# Fitting a nanobody to a DUF465 protein

The starting design is a 118-residue nanobody, modelled against a largely helical DUF465 domain-containing protein from Pseudomonadota. Every structure here is computed, and each verdict on binding is a prediction that no experiment has tested.

Target: MTKEEKQKIREKLDELKLEHADLNEAIHHMPTTIHTQMQISRLKKRKLLLKDEITQLENILMPDILA

Starting nanobody: QVQLQESGGGLVQPGGSLRLSCAASGSTSSILLMGWYRQVPGKERELVATINYNGRTNFADSARGRFTISRGNAKNTVYLQMNNLKPEDTAVYYCWSITRESLTPKTWGQGTQVTVSS

In silico complex, binder last:
Amino acid sequence: MTKEEKQKIREKLDELKLEHADLNEAIHHMPTTIHTQMQISRLKKRKLLLKDEITQLENILMPDILA
Amino acid sequence: QVQLQESGGGLVQPGGSLRLSCAASGSTSSILLMGWYRQVPGKERELVATINYNGRTNFADSARGRFTISRGNAKNTVYLQMNNLKPEDTAVYYCWSITRESLTPKTWGQGTQVTVSS
Repeated sequence: MTKEEKQKIREKLDELKLEHADLNEAIHHMPTTIHTQMQISRLKKRKLLLKDEITQLENILMPDILA
Repeated sequence: QVQLQESGGGLVQPGGSLRLSCAASGSTSSILLMGWYRQVPGKERELVATINYNGRTNFADSARGRFTISRGNAKNTVYLQMNNLKPEDTAVYYCWSITRESLTPKTWGQGTQVTVSS
């Protein structure tokens, strides 16, 4: 895998981590009520998807430990 | 583009074994990571195992020690060997891949049903 390909993955990873953090903060500030329950559930599912995507991209980079 | 086809699912008794296969077609040289996911209806989907482009494997805790993941000689087929199966392993098993061209979202197969029941 080329240095350019690894850098593209790192850039995508940074984007996903930022989205995950923003989503986590948004969920944290939502009151859990009967009116927000489904919305919170959808956001939590998106958060889990982002976490999975982050984990797998980190797995791809694992052999390249230069940090 | 990459297309994935799972096979090998079925009905098995507790303690039994199954071998799932995932055949990739298309731009298979672009694949960076392949793996298996499973989903029980009404529950969160769960990672099972992964194998990356250099052969490194990872397993979820629920699969470690009972399941193995391997790649065929042409590197376009991935196998999940499942041993000592338990009723809680009952799920639809999905193969997935990450490619150079599409880091997200993953490419998914259609799934294969595994049922562990006496």

Residues are numbered sequentially along each chain, without an antibody numbering scheme.

In CDR1, L32 and L33 cover the target's M1, Q56, N59 and I60. In CDR2, T50 hydrogen-bonds to target N59, while Y53 and R56 meet M1 and M62. CDR3 lays W96, I98, L103 and T104 across the target's I9, K12, E53, Q56, L57 and I60, with salt bridges from R100 to E5 and K106 to D52. Framework Y37 and E44 reach target D52 and L48.

Mutations are always in the nanobody. Each mutant is built on and compared with the template, meaning the best design so far.

## L33F/R56Q

Q: What happens with L33→F in CDR1 and R56→Q in CDR2?

A: The mutant is a much poorer predicted binder. L33 lay against target Q56, N59 and I60, and R56 against M62, but now the model cannot place the nanobody reliably. A rigid ring may crowd position 33, though either mutation could be responsible.

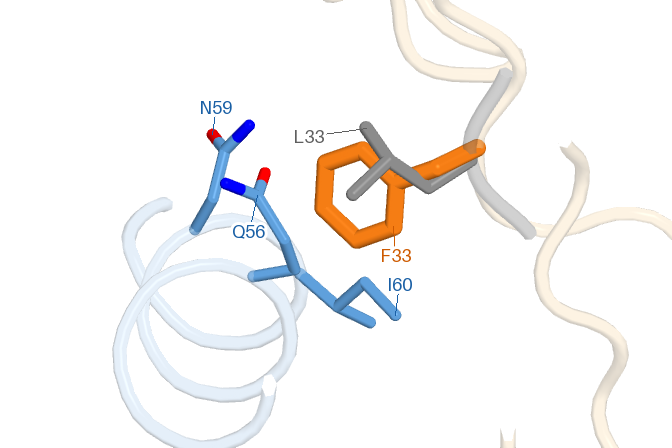
L33→F overlaid on the template pose near target Q56, N59 and I60, with the old side chain gray, the new one orange and target residues blue. In every panel, a dashed line is a polar contact in that particular model; a bond that most other predictions lack is treated as absent in the text.

## L33M/R56F

Q: How does L33→M/R56→F fare at the same positions?

A: This is a better predicted binder and becomes the template. The pose shifts, and M33 keeps only target Q56. F56 leaves M62 for target T55, Q56 and N59, with its backbone hydrogen-bonding to Q56. Framework E44 gains a salt bridge to target R42, while W96 and I98 lose contacts. The ring may offer a broader surface to the helix, but the credit belongs to the pair.

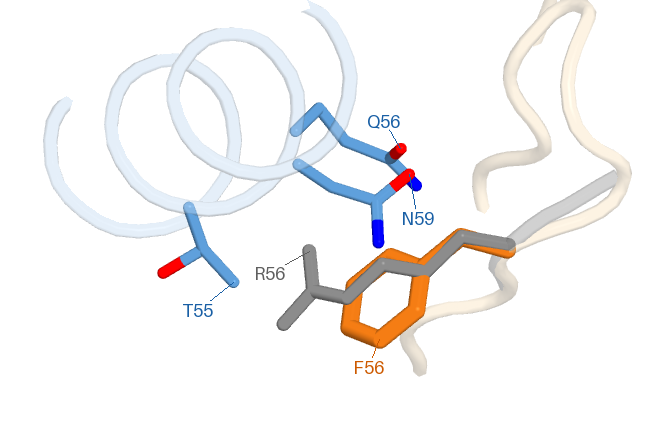
R56→F beside target T55, Q56 and N59, with the old binder overlaid on the new pose.

## L103V

Q: What does L103→V do in CDR3?

A: It gives a much poorer predicted binder, with no dependable pose. L103 nestles against target K8, I9 and K12, where the lysines' hydrocarbon stems can extend a greasy patch. Valine is shorter and branches near the backbone, so it probably fits that patch badly.

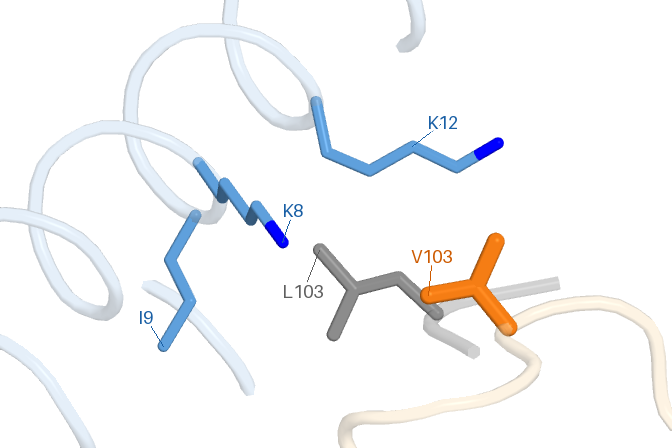
L103→V overlaid on the template pose near target K8, I9 and K12.

## N52H/L103F

Q: What about N52→H in CDR2 with L103→F in CDR3?

A: Again the mutant is a much poorer predicted binder, and its placement is uncertain. N52 hydrogen-bonds to target Q56 and N59, while L103 fills the patch around I9. Both replacements bring bulkier rings, and this pair cannot separate their effects.

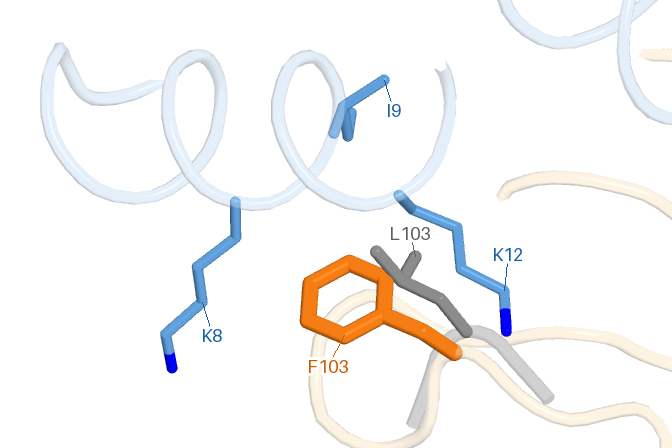
L103→F overlaid on the template pose near target K8, I9 and K12.

## R100F

Q: How does R100→F play out in CDR3?

A: The result is a poorer predicted binder. F100 keeps arginine's contacts with target M1 and E5 and adds I9, so extra contact alone does not help. Losing a positive charge beside acidic E5 may be the cost, although this template shows no salt bridge there.

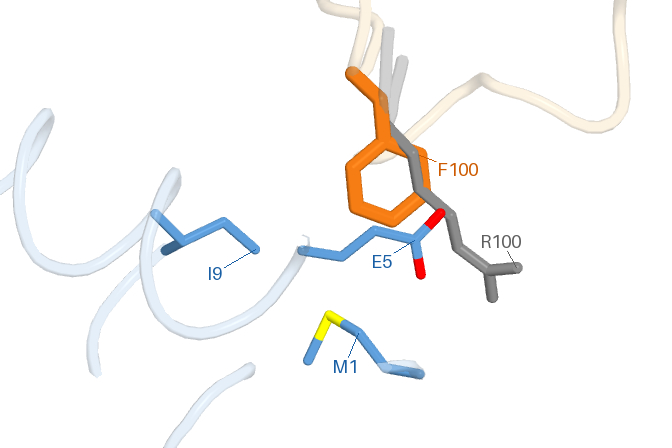
R100→F beside target M1, E5 and I9.

## L32K/N58G

Q: What comes of L32→K in CDR1 and N58→G in CDR2?

A: A much poorer predicted binder emerges, without a credible docking position. L32 only grazes target M1, I9 and I60, but lysine would bring a charge to that hydrophobic surface. Glycine, meanwhile, removes the side chain of N58, which hydrogen-bonds to target D52. Either could hurt.

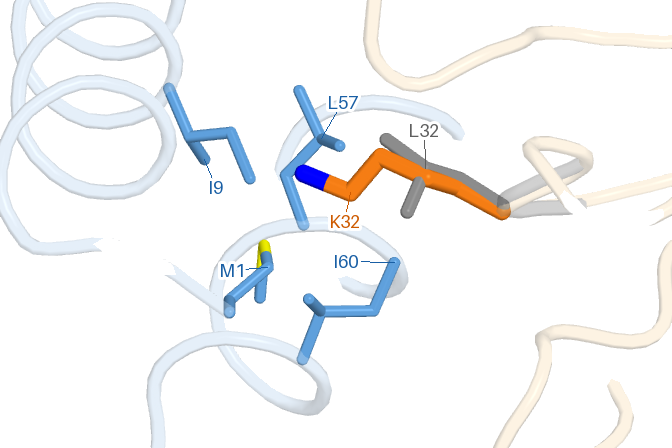
L32→K overlaid on the template pose near target M1, I9, L57 and I60.

## Y53F/P105G

Q: Does Y53→F in CDR2 with P105→G in CDR3 change anything?

A: The mutant is about as good a predicted binder as the template, which stays. Y53 skims target M1 and I60, and F53 settles against I60. Position 105 makes no lasting contact as either residue. Neither the hydroxyl nor proline's rigidity seems essential here.

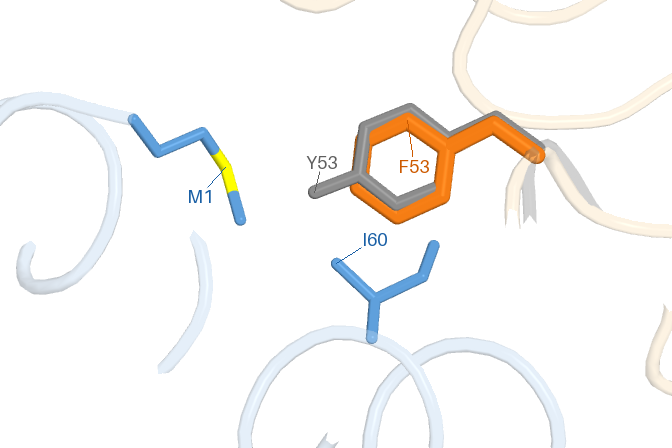
Y53→F beside target M1 and I60.

## L32F/R100K

Q: How do L32→F in CDR1 and R100→K in CDR3 fare together?

A: They make a much poorer predicted binder, for which no convincing complex forms. L32 sits lightly on target M1, I9 and I60, and R100 lies along M1 and E5. Lysine preserves the charge, so the trouble may be the ring's bulk, the loss of arginine's shape, or both.

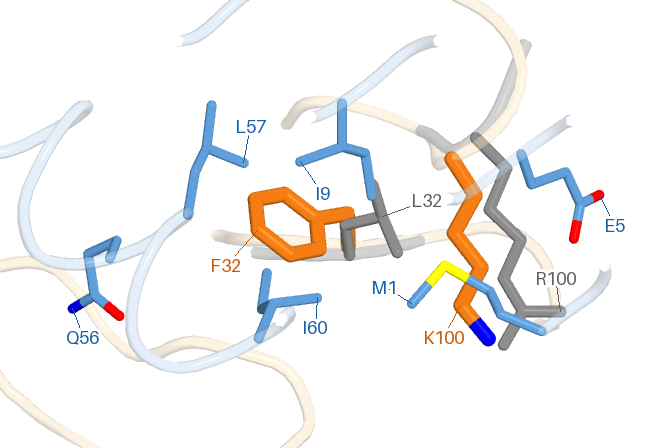
L32→F/R100→K overlaid on the template pose near target M1, E5, I9, Q56, L57 and I60.

## N52H

Q: What does N52→H in CDR2 do alone?

A: By itself it yields a much poorer predicted binder, with no trustworthy pose. Asparagine's compact amide hydrogen-bonds to target Q56 and N59, and histidine likely cannot reproduce that geometry. This could account for the N52→H/L103→F result, leaving the effect of L103→F unresolved.

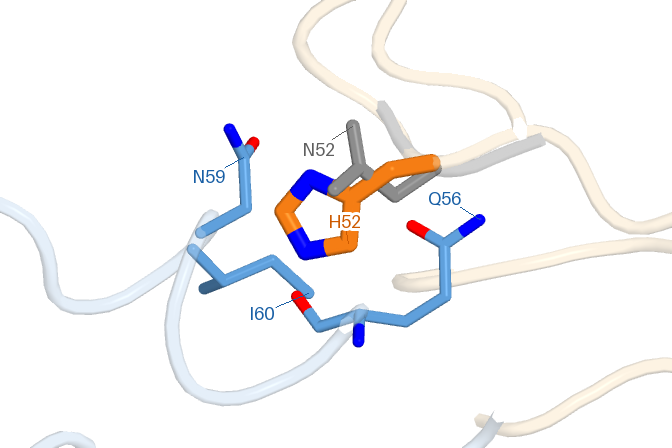
N52→H overlaid on the template pose near target Q56, N59 and I60.

## W96Y

Q: What follows from W96→Y in CDR3?

A: The mutant is a better predicted binder and takes over as template. W96 has no persistent target contact, and Y96 just brushes D52. Nearby, I98 gains target E53, but E44 loses its salt bridge and framework R45 approaches the like-charged target R46. A smaller ring may sit more comfortably, but the contacts do not explain the gain.

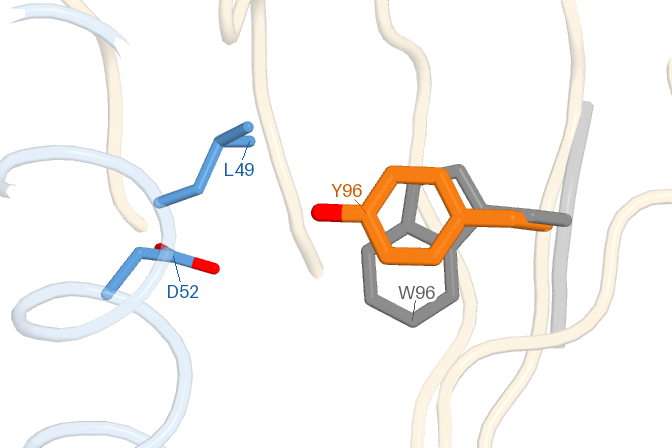
W96→Y near target L49 and D52.

## M33S/F56I

Q: What is the effect of M33→S in CDR1 and F56→I in CDR2?

A: This one is a poorer predicted binder. The pose shifts, and position 33 trades target Q56 for I60. Where F56 lay across target T55, Q56 and N59, isoleucine merely grazes P63. Y37 and Y96 gain hydrogen bonds to target Q56, apparently too little to offset the smaller side chains.

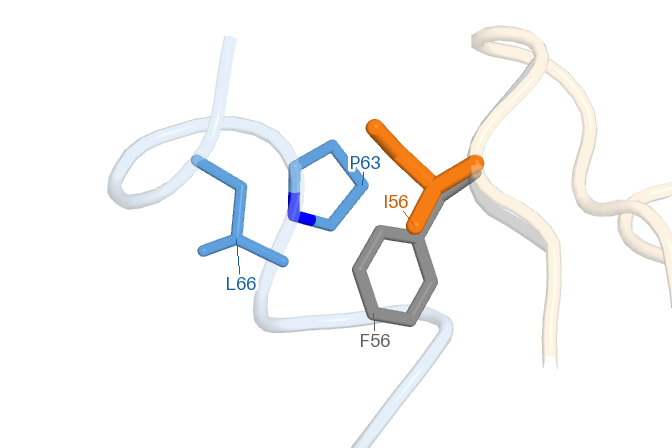
F56→I near target P63 and L66, with the old binder overlaid on the new pose.

## Y96F/L103I

Q: How does CDR3 respond to Y96→F/L103→I?

A: The mutant is a much poorer predicted binder. In a shifted pose, F96 meets target Q56 instead of D52. I103 keeps I9 and gains L57 but lets go of K8 and K12. Isoleucine branches early, like valine, which suggests a shape problem, though the missing hydroxyl at 96 may also matter.

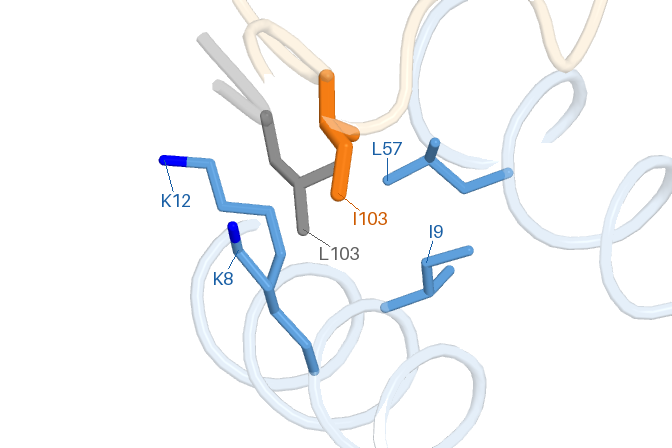
L103→I beside target K8, I9, K12 and L57.

## M33Q/Y53M

Q: Where do M33→Q in CDR1 and Y53→M in CDR2 lead?

A: They give a better predicted binder, the new template. M33 simply rested against target Q56, whereas Q33 hydrogen-bonds to its backbone and to N59, and also touches I60. Position 53 has no stable contact before or after. As the pose shifts, Y37 hydrogen-bonds to target Q56, E44 pairs with K45, and R45 leaves the like-charged R46. Glutamine's amide plausibly drives the gain, but it is not tested alone.

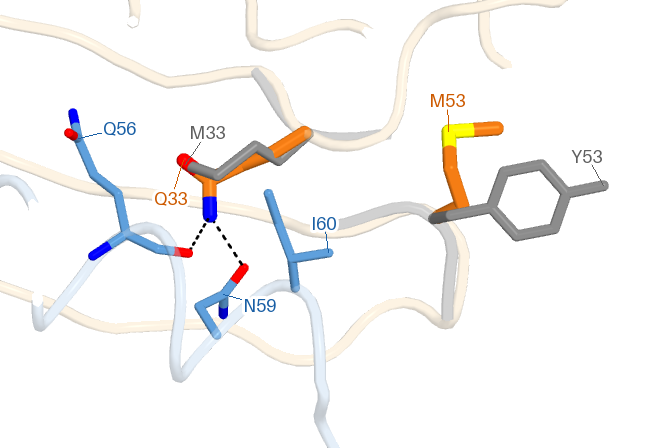
M33→Q/Y53→M with target Q56, N59 and I60, the old binder overlaid on the new pose.

## L32M/I98R

Q: What happens with L32→M in CDR1 and I98→R in CDR3?

A: The pair makes a poorer predicted binder. R98 forms a salt bridge with target E53 and a hydrogen bond with Q56, but both mutated positions lose hold of I60. The T50 and Y96 hydrogen bonds and the E44 salt bridge also disappear. The new polar contacts seem not to repay these losses.

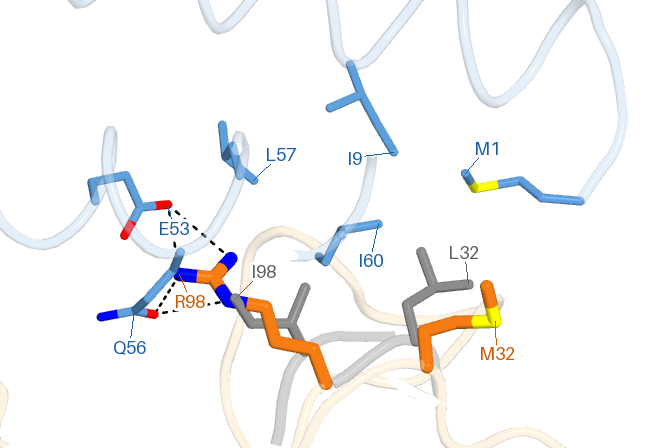
L32→M/I98→R beside target M1, I9, E53, Q56, L57 and I60.

## N52M

Q: How does N52→M fare in CDR2?

A: It is a much poorer predicted binder. In this template N52 hydrogen-bonds to the backbone of target N59 and M62, while methionine only leans on N59 and I60. Q33 and T50 lose their bonds to N59 too, suggesting that the small amide supports a wider network.

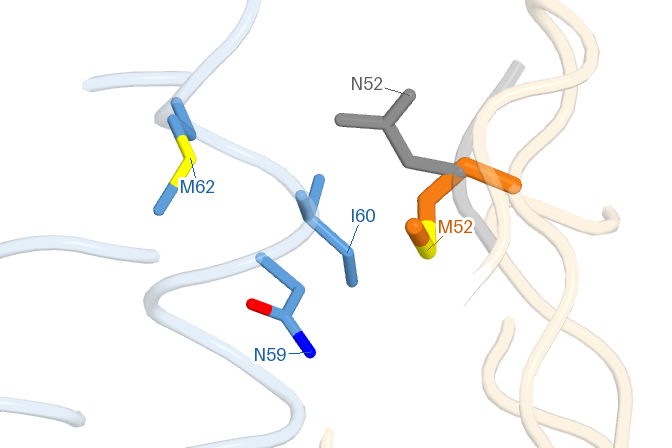
N52→M beside target N59, I60 and M62.

## Y96Q/L103F

Q: What does Y96→Q/L103→F do in CDR3?

A: The outcome is a much poorer predicted binder whose pose is unresolved. Y96 now presses against target Q56 and hydrogen-bonds to it, while L103 covers K8, I9 and K12. Glutamine lacks the ring and phenylalanine may overfill the patch, so the blame cannot be assigned.

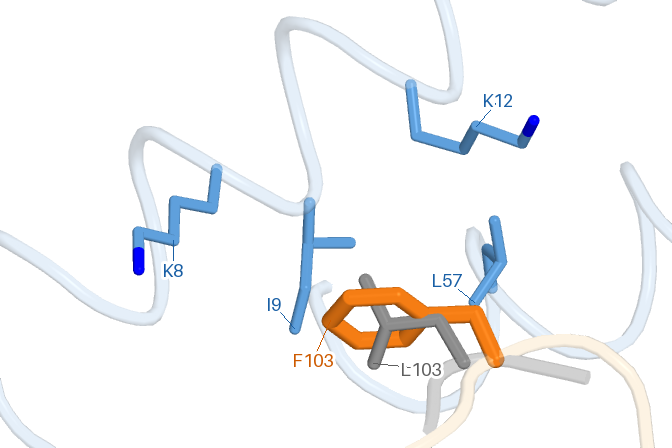
L103→F near target K8, I9, K12 and L57.

## T57K/P105D

Q: What about T57→K in CDR2 with P105→D in CDR3?

A: This is a comparable predicted binder, so the template stays. K57 grazes target N59 just as threonine did. D105 gives up proline's contact with target Q56, while Y37 and N58 gain hydrogen bonds elsewhere. Both positions appear peripheral enough to accept a charge.

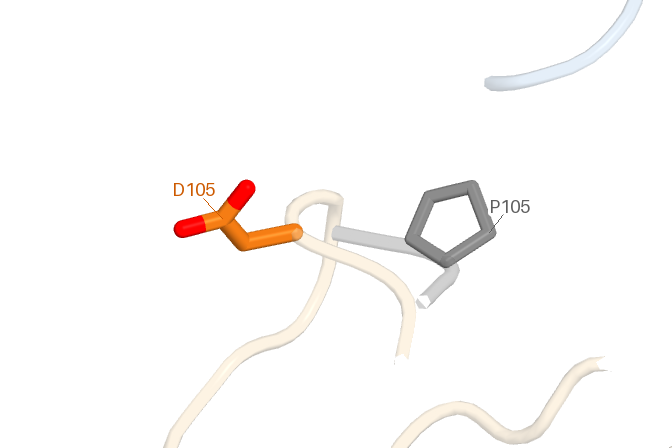
P105→D, with the old binder overlaid on the new pose and no target residue close enough to draw.

## What this target wants

The best design comes from the M33→Q/Y53→M mutant and differs from the start by L33→Q/Y53→M/R56→F/W96→Y. It is a much better predicted binder than the start, although confidence in its modelled interface is only moderate.

Final nanobody: QVQLQESGGGLVQPGGSLRLSCAASGSTSSILQMGWYRQVPGKERELVATINMNGFTNFADSARGRFTISRGNAKNTVYLQMNNLKPEDTAVYYCYSITRESLTPKTWGQGTQVTVSS

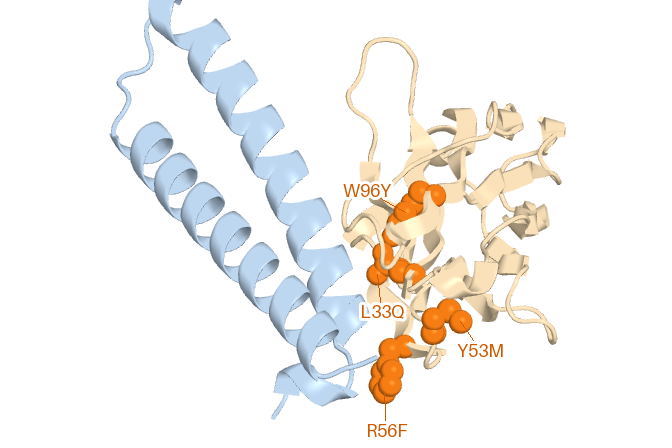
The final complex, with the target pale blue, the nanobody pale orange and side chains that differ from the start as orange spheres.

The predictions favor a hydrogen-bond network around target Q56 and N59. The nanobody's Y37 and Y96 engage Q56, while Q33, T50 and N52 engage N59. Asparagine at 52 is especially well supported, since histidine and methionine each do badly alone.

Around that polar center, they favor well-fitted hydrophobic side chains: L103 against target K8, I9 and K12, L32 and I98 over I60, and F56 against M62 and P63. The evidence for 32, 56 and 98 comes only from paired mutations. At the edges, R100 and E44 complement target E5 and K45, while binder positions 53, 57 and 105 look more forgiving.

The predictions argue against replacing N52 or L103, swapping R100 for a neutral ring, or giving up coverage of target I60 for a new salt bridge.